# Tuning a minibinder against a CdiI immunity protein

The surface covered by this binder is mostly helical and changes character from one side to the other. Acidic side chains cluster at one end and basic ones at the other, while an exposed phenylalanine and valine offer nonpolar footholds in between. It belongs to a CdiI immunity protein domain-containing protein from Micromonosporaceae.

Target sequence: MREQNAEPAIDVVRAFLGFKVADAEDLDEIRADLRQTAQVSTRKLRRELAAFEAVLADPPPGELARMVAGEGNWVLDDPSDAAAVAFLGQLAQILRETLDETN

Starting minibinder, 87 residues: SKEIKKEAKAELAKILKAMSDETRDRLAKEAEEIEKHFSGESQVDEAMKKLAKINPKMLEVFEILRKGMPSAEAMEMLLKLIKDMLA

The two are predicted to dock like this:
Amino acid sequence: MREQNAEPAIDVVRAFLGFKVADAEDLDEIRADLRQTAQVSTRKLRRELAAFEAVLADPPPGELARMVAGEGNWVLDDPSDAAAVAFLGQLAQILRETLDETN
Amino acid sequence: SKEIKKEAKAELAKILKAMSDETRDRLAKEAEEIEKHFSGESQVDEAMKKLAKINPKMLEVFEILRKGMPSAEAMEMLLKLIKDMLA
């Protein structure tokens, strides 16, 4: 059945923010957590990176700042969508680096 | 609660590394099935029995989580951690 077809990329990003970002104190803590997951499996991390890349390629207008502040519980200096895009870019880069170093 | 989650994840990672790929796949599928129908405290014992049938060390991870949250929340968190690391 089609349930194994892609979960909407925005929903994958939202879940990442809620589960892995919301209780983190900084980006280094997030990186350490992702490295721990990668020691077991990279399958989920690869899907998460793909979702971040998809959202960043076509950002939904007016949504990302709310998601970072809400689900992500992360206070940006500038509460704009542009700043949220930049933050998601930082998270995507951490994912990319984690996957590269695990290979 | 954050410290409890970190402790539980570390123990889960250790347990998962020792499992075969086949058993990991079974565990991930079982966790997904349980999560679809999980509605609260009354289902905790049944859910734990299903996970423990695949690997009894799942109880150890559950008991770590129980130190910081009610049983229903602990089971929800365990299911999320399994899916996050394997799915």
């Amino acid at each position: 059945m089609r349930e194994q077809n892609a979960e909407p990329a925005i929903d994958v990003v939202r879940a990442f923010l809620g589960f892995k970002v919301a209780d983190a104190e900084d980006l280094d803590e997030i990186r350490a957590d992702l490295r721990q997951t990668a020691q077991v499996s990279t399958r989920k991390l690869r899907r998460e990176l793909a979702a971040f890349e998809a959202v960043l390629a076509d950002p939904p207008p007016g949504e990302l700042a709310r998601m970072v502040a809400g689900e992500g519980n992360w206070v940006l200096d500038d509460p704009s969508d542009a700043a949220a895009v930049a933050f998601l870019g930082q998270l995507a880069q951490i994912l990319r680096e984690t996957l590269d170093e695990t290979n | 609660s954050k410290e409890i989650k970190k402790e539980a994840k570390a123990e889960l990672a250790k347990i998962l590394k020792a499992m075969s790929d086949e058993t990991r796949d079974r565990l991930a599928k079982e966790a997904e099935e349980i999560e679809k129908h999980f509605s609260g405290e009354s289902q905790v014992d049944e859910a734990m029995k299903k996970l423990a049938k695949i690997n009894p060390k799942m109880l150890e991870v559950f008991e770590i989580l129980r130190k910081g949250m009610p049983s229903a929340e602990a089971m929800e968190m365990l299911l999320k951690l399994i899916k996050d690391m394997l799915a």

All structures and binding outcomes here are predictions, with no laboratory measurements behind them.

In the starting model, the binder's first helix sets Lys2, Lys5 and Lys9 against the target's acidic patch of Asp23, Glu25, Glu29 and Asp33. Binder Leu16, Lys17, Arg24 and Met85 gather around target Val40. On the binder's fifth helix, Met77, Lys80, Leu81 and Asp84 cover target Phe19, with Asp84 also pairing with target Lys20 and Lys44.

Each trial mutates the best binder so far, called the reference, and is judged against it. The starting design is the first reference.

## Trial 1: A13S/L81I/L86Y

With A13S/L81I/L86Y, computed binding goes down. The binder's new Tyr86 rests against target Ser41 and Arg43, and its Ser13 stays peripheral. However, binder Ile81 only grazes target Phe19, binder Met85 shifts from target Val40 to Gln36, and binder Lys9 loses target Gln36 and Thr37. Poorer cover of the nonpolar footholds may outweigh what the tyrosine adds.

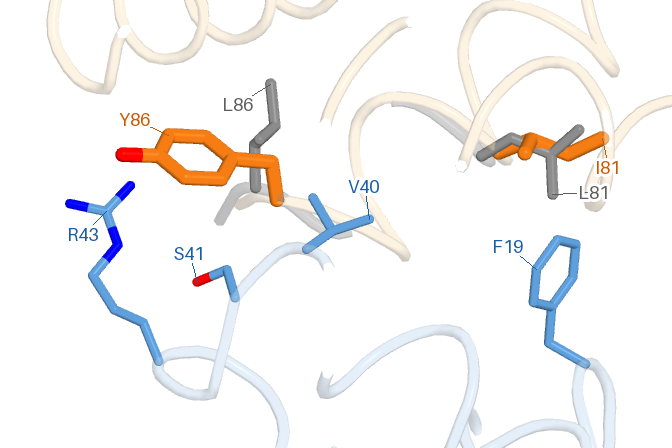
L86Y and L81I near target Phe19, Val40, Ser41 and Arg43, with old side chains gray, new ones orange and target residues blue. These views use one predicted model apiece and draw its polar contacts as dashes; the text counts only contacts that most of the models share.

## Trial 2: L16K/K17T

L16K/K17T is predicted to be severely damaging. In the reference, binder Leu16 and Lys17 lie against target Val40, and the lysine also reaches target Gln39. The variant cannot be placed reliably, so its contacts are unknown. A charge in place of leucine and a short threonine in place of lysine plausibly make a poor cover for valine.

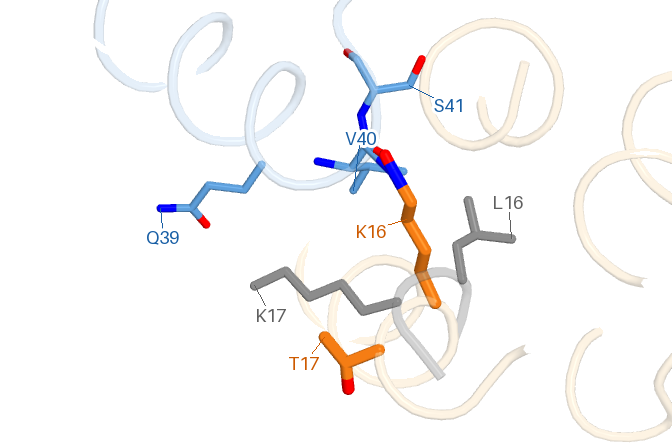
L16K and K17T beside target Gln39, Val40 and Ser41.

## Trial 3: K2Q/R24K/L86R

Computed binding falls with K2Q/R24K/L86R. Binder Gln2 keeps the hydrogen bond to the backbone of target Asp23 but, being neutral, gives up the salt bridges to target Glu25 and Glu29. Binder Lys24 still bonds to the target's Val40 backbone. Binder Arg86 joins it there, but brings positive charge close to target Arg43. Either lost attraction or new repulsion could be responsible.

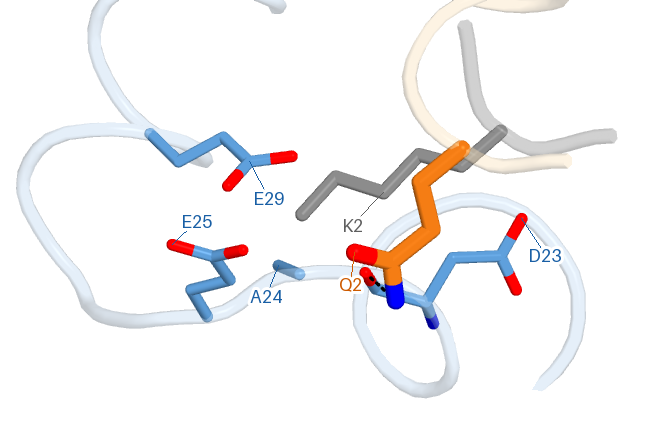
K2Q with target Asp23, Ala24, Glu25 and Glu29.

## Trial 4: K17S/D84Q/M85L

K17S/D84Q/M85L sends computed binding sharply down. No trustworthy model of the complex emerges, leaving only the old contacts as clues. Glutamine cannot reproduce binder Asp84's salt bridges to target Lys20 and Lys44, and the other mutations shorten side chains that lean on target Val40. Their separate costs are unknown.

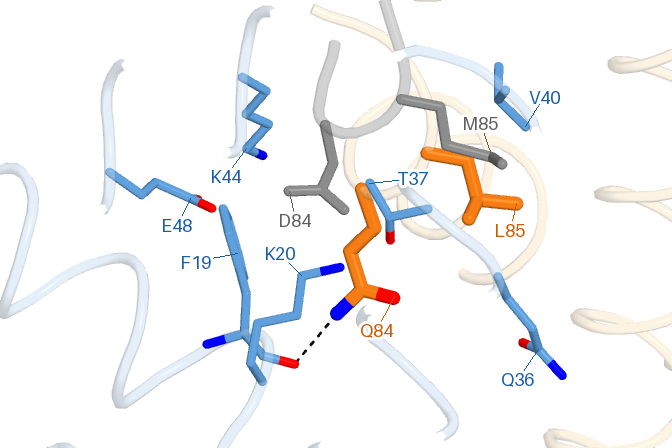
D84Q and M85L among target Phe19, Lys20, Thr37, Val40 and Lys44.

## Trial 5: K2I/K5F/R24E

The prediction for K2I/K5F/R24E is a large loss of binding. This variant has no dependable bound position either. Nonpolar residues replace the binder lysines that pair with target Asp23, Glu25 and Glu29, and glutamate cannot donate arginine's hydrogen bond to the target's Val40 backbone. Removing these polar anchors together probably leaves too little to orient the binder.

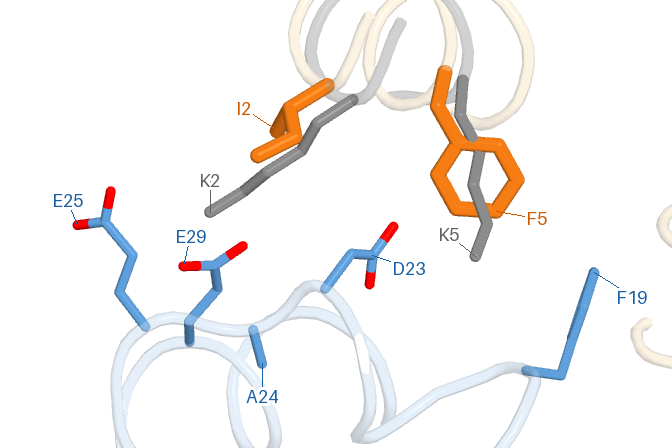
K2I and K5F, laid onto the reference's pose, near target Phe19, Asp23, Glu25 and Glu29.

## Trial 6: K9R/M77Q/D84N

Under K9R/M77Q/D84N, computed binding drops steeply. Binder Arg9 bonds to target Gln36, abandoning lysine's links to target Asp33 and Thr37. Binder Gln77 and Asn84 both leave target Phe19, and the asparagine hydrogen-bonds to target Lys20 where aspartate makes salt bridges. Even the unmutated binder Lys5 loses target Phe19 and Asp23, so the damage appears spread across the interface.

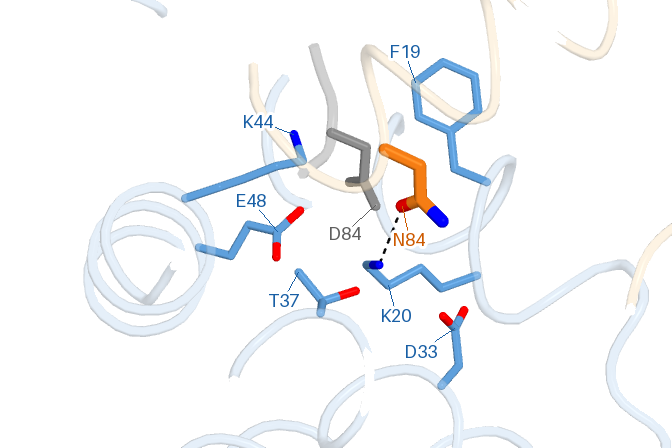
D84N with target Phe19, Lys20, Lys44 and Glu48.

## Trial 7: K2R/M85L

K2R/M85L is predicted to be damaging. Binder Arg2 preserves the salt bridges to target Glu25 and Glu29. Binder Leu85, though, sits against target Thr37 instead of Val40, and binder Lys5 no longer lies on target Phe19. Branched leucine may lack methionine's flexible reach, although neither mutation is tested alone.

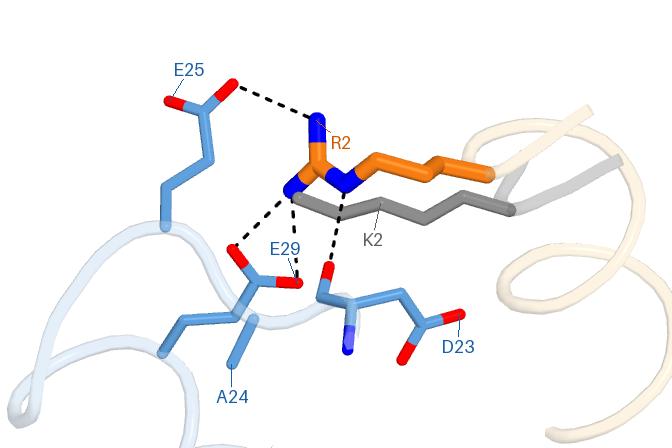
K2R beside target Asp23, Ala24, Glu25 and Glu29.

## Trial 8: A28L/S71G/K83I

With A28L/S71G/K83I, computed binding goes up, and this variant becomes the reference. None of these binder positions holds a steady contact with the target, before or after. Elsewhere, the backbone of binder Ala87 gains a hydrogen bond to target Arg43, while binder Lys2 loses its bond to the target's Asp23 backbone. The contacts do not explain the gain, which may arise within the binder's own fold.

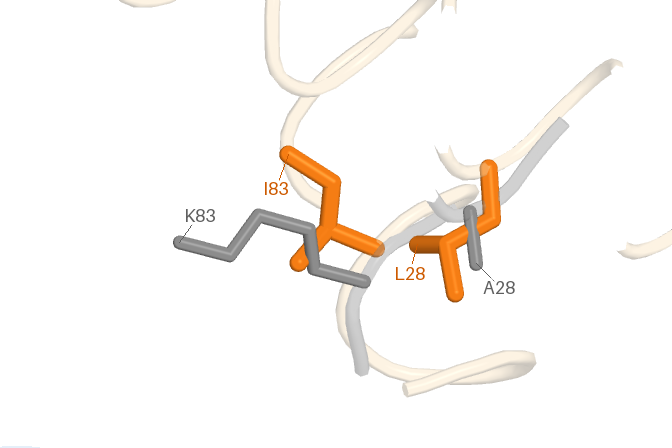
K83I and A28L, with no target residue near enough to draw.

## Trial 9: K5Y/A87D

K5Y/A87D is predicted to be tolerated, with binding about level, so the reference stays. Binder Asp87 adds a salt bridge to target Arg47. Binder Tyr5 exchanges lysine's contacts with target Phe19 and Asp23 for a hydrogen bond to target Asp33. The binder's Lys2 also regains its bond to target Asp23, while its Met77 slips off target Phe19. Gains and losses may simply cancel.

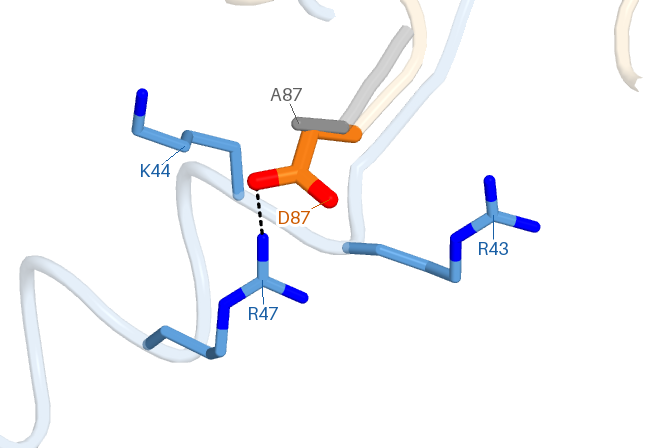
A87D near target Arg43, Lys44 and Arg47.

## Trial 10: K2R/K17R/K29D

K2R/K17R/K29D is predicted to be advantageous, and all three mutations carry forward. Binder Arg2 keeps the salt bridges, lies along target Glu25 and bonds to the target's Asp23 backbone. Binder Arg17 retains lysine's packing and adds a hydrogen bond to target Gln39. Binder Ala13 settles against target Gln36, while binder Asp29 makes no lasting contact.

Arginine's broad, hydrogen-donating tip may suit these sites. Since K2R also appears in the unfavorable trial 7, its accompanying mutations seem to matter.

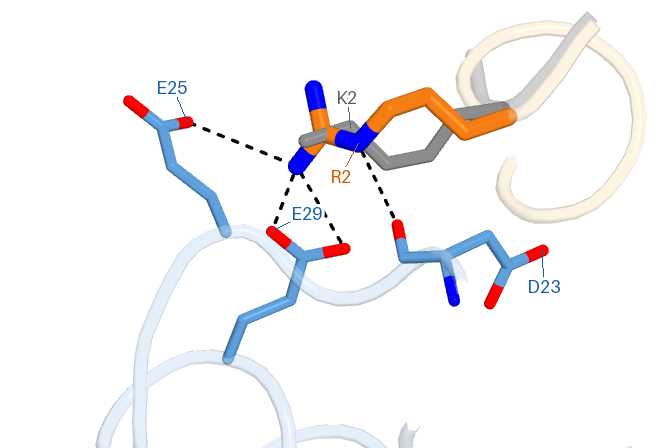
K2R with target Asp23, Glu25 and Glu29.

## Trial 11: D25E/A87G

Computed binding rises with D25E/A87G, making this the new reference. Binder Asp25 has no stable partner on the target, whereas glutamate, one methylene longer, forms a salt bridge with target Arg43. The backbone of binder Gly87 bonds to target Arg43 as well as Arg47, and binder Met85 loses a contact with target Thr37. The new charge pair is an appealing explanation, but glycine may contribute too.

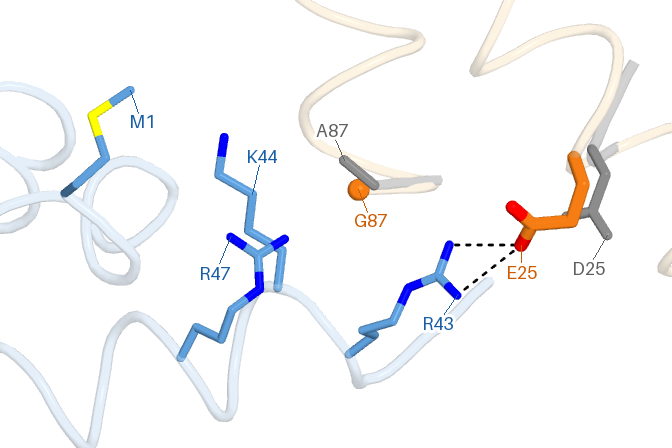
A87G and D25E with target Met1, Arg43, Lys44 and Arg47.

## Trial 12: K6Q/K9L/K80M

K6Q/K9L/K80M lowers computed binding. Binder Gln6 gains a hydrogen bond to target Glu29, and binder Met80 still covers target Phe19. Binder Leu9 touches target Asp33 and Gln36 but cannot make lysine's salt bridge to the former or its hydrogen bond to target Thr37. Crowding a carboxylate with a nonpolar group is a likely cost, as is the loosening seen at binder Arg2 and Lys5.

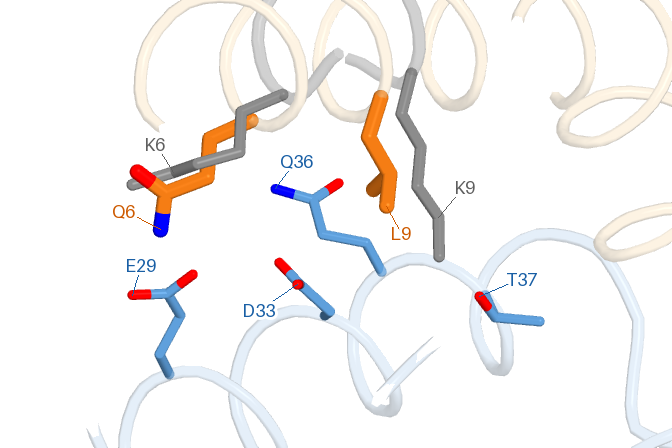
K9L and K6Q near target Glu29, Asp33, Gln36 and Thr37.

## Trial 13: L16V/D84N

For L16V/D84N, the predicted effect is damaging. Binder Val16 still meets target Val40, although binder Arg17 comes away from target Gln39. Binder Asn84 stays on target Phe19 and hydrogen-bonds to target Lys20, but the salt bridges to target Lys20 and Lys44 vanish. Asparagine is nearly aspartate's shape, which suggests that charge matters here, with the shorter valine possibly adding to the loss.

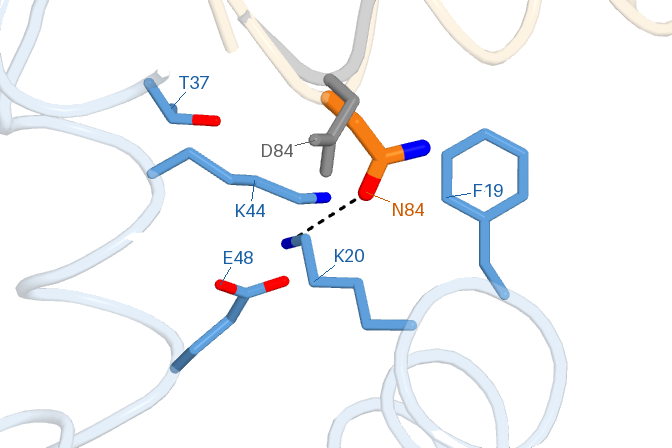
D84N among target Phe19, Lys20, Thr37, Lys44 and Glu48.

## Trial 14: R24H/G87A

Computed binding goes down with R24H/G87A. Binder Ala87 makes the same backbone hydrogen bonds to target Arg43 and Arg47 as glycine. Binder His24 merely brushes target Val40, losing arginine's bond to its backbone. The contacts point to histidine's shorter reach, without ruling out an effect of the alanine.

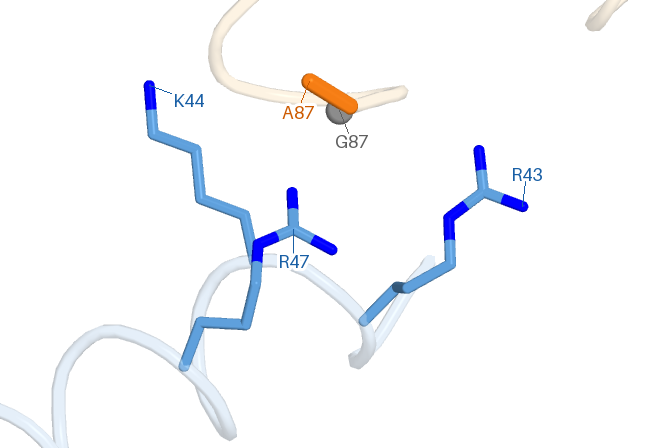
G87A beside target Arg43, Lys44 and Arg47.

## Trial 15: R2K/K9N/L16W

R2K/K9N/L16W is predicted to be highly damaging. Binder Lys2 lacks the salt bridge to target Glu25, and binder Asn9 loses target Asp33 and Thr37, though binder Lys6 now pairs with target Glu29 and Asp33. Binder Trp16 touches target Val40, but the binder's Arg17 and Arg24 let go of that valine, and its Gly87 loses target Arg43. The bulky ring may push its neighbors away while the acidic patch is also less well held.

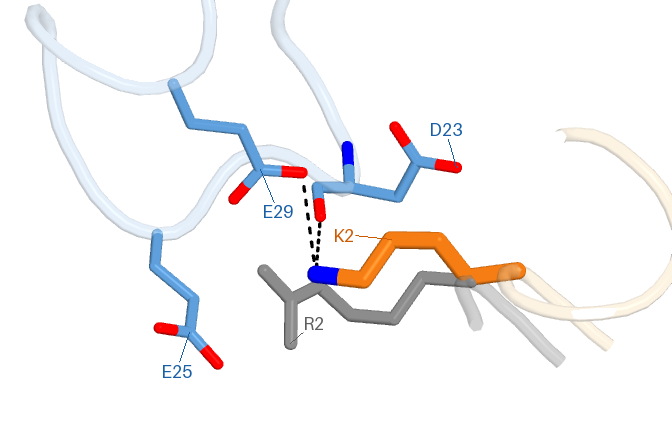
R2K near target Asp23, Glu25 and Glu29.

## Trial 16: R24V/L86A

After R24V/L86A, computed binding declines. Binder Val24 has no side-chain donor for the target's Val40 backbone and drops out of the interface. Binder Ala86 loses leucine's backbone hydrogen bond to target Arg43, and binder Met85 lifts off target Val40. The smaller side chains seem to loosen this whole corner.

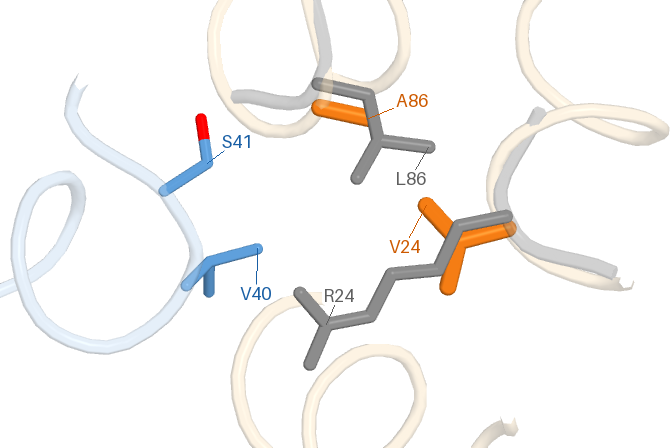
L86A and R24V with target Val40 and Ser41.

## Trial 17: L28Q/M85Y

L28Q/M85Y takes computed binding down. Both new residues add contacts: binder Gln28 touches the target's Arg2 and bonds to its Arg43, while binder Tyr85 keeps target Val40 and reaches Gln36 and Thr37. Yet binder Lys9 loses its hydrogen bonds to target Asp33 and Thr37. Tyrosine may intrude on that lysine's site, so that new contacts come at the expense of more useful ones.

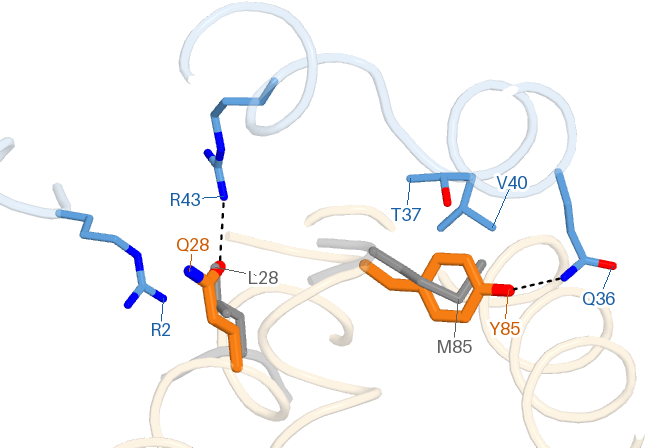
M85Y and L28Q with target Arg2, Gln36, Thr37, Val40 and Arg43.

## The resulting design

The best design is the one from trial 11, combining K2R/K17R/D25E/A28L/K29D/S71G/K83I/A87G. Its predicted binding is far better than the starting design's, and its interface is modelled with confidence.

Final sequence: SREIKKEAKAELAKILRAMSDETRERLLDEAEEIEKHFSGESQVDEAMKKLAKINPKMLEVFEILRKGMPGAEAMEMLLKLIIDMLG

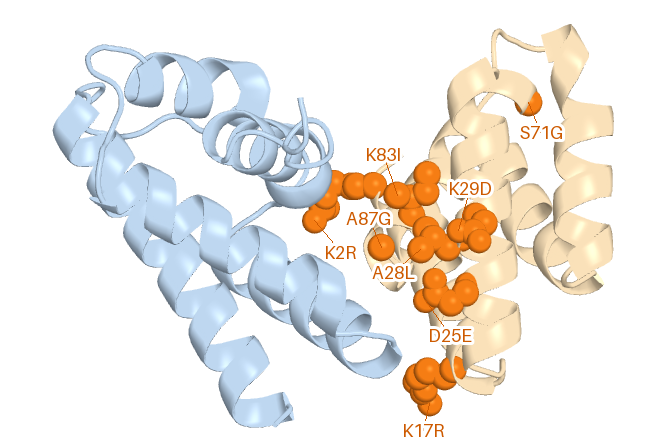
The whole final complex, with the target pale blue, the binder pale orange and side chains that differ from the start as orange spheres.

## What this target wants from a binder

Because mutations always come in groups here, preferences at single positions are inferences. At the target's acidic patch, the predictions favor long, positive binder side chains: arginine or lysine at position 2 and lysine at 5 and 9. Tyrosine at 5 is tolerated in one combination, but every variant replacing binder Lys9 fares worse, even with arginine.

Around target Val40, they favor leucine at binder position 16, a long basic residue at 17, arginine at 24 to reach the backbone, and flexible methionine at 85. Over target Phe19, the best model keeps the hydrocarbon portions of binder Met77, Lys80 and Leu81. The target's basic residues are best met by binder Asp84 against target Lys20 and Lys44, binder Glu25 against target Arg43, and a binder C-terminal backbone that can bond to target Arg43 and Arg47.

The predictions disfavor neutralizing binder positions 2, 9 or 84, shortening position 24, and putting charge at 16 or large rings at 16 or 85. They favor adding contacts at the rim while leaving the established salt bridges and nonpolar cover intact.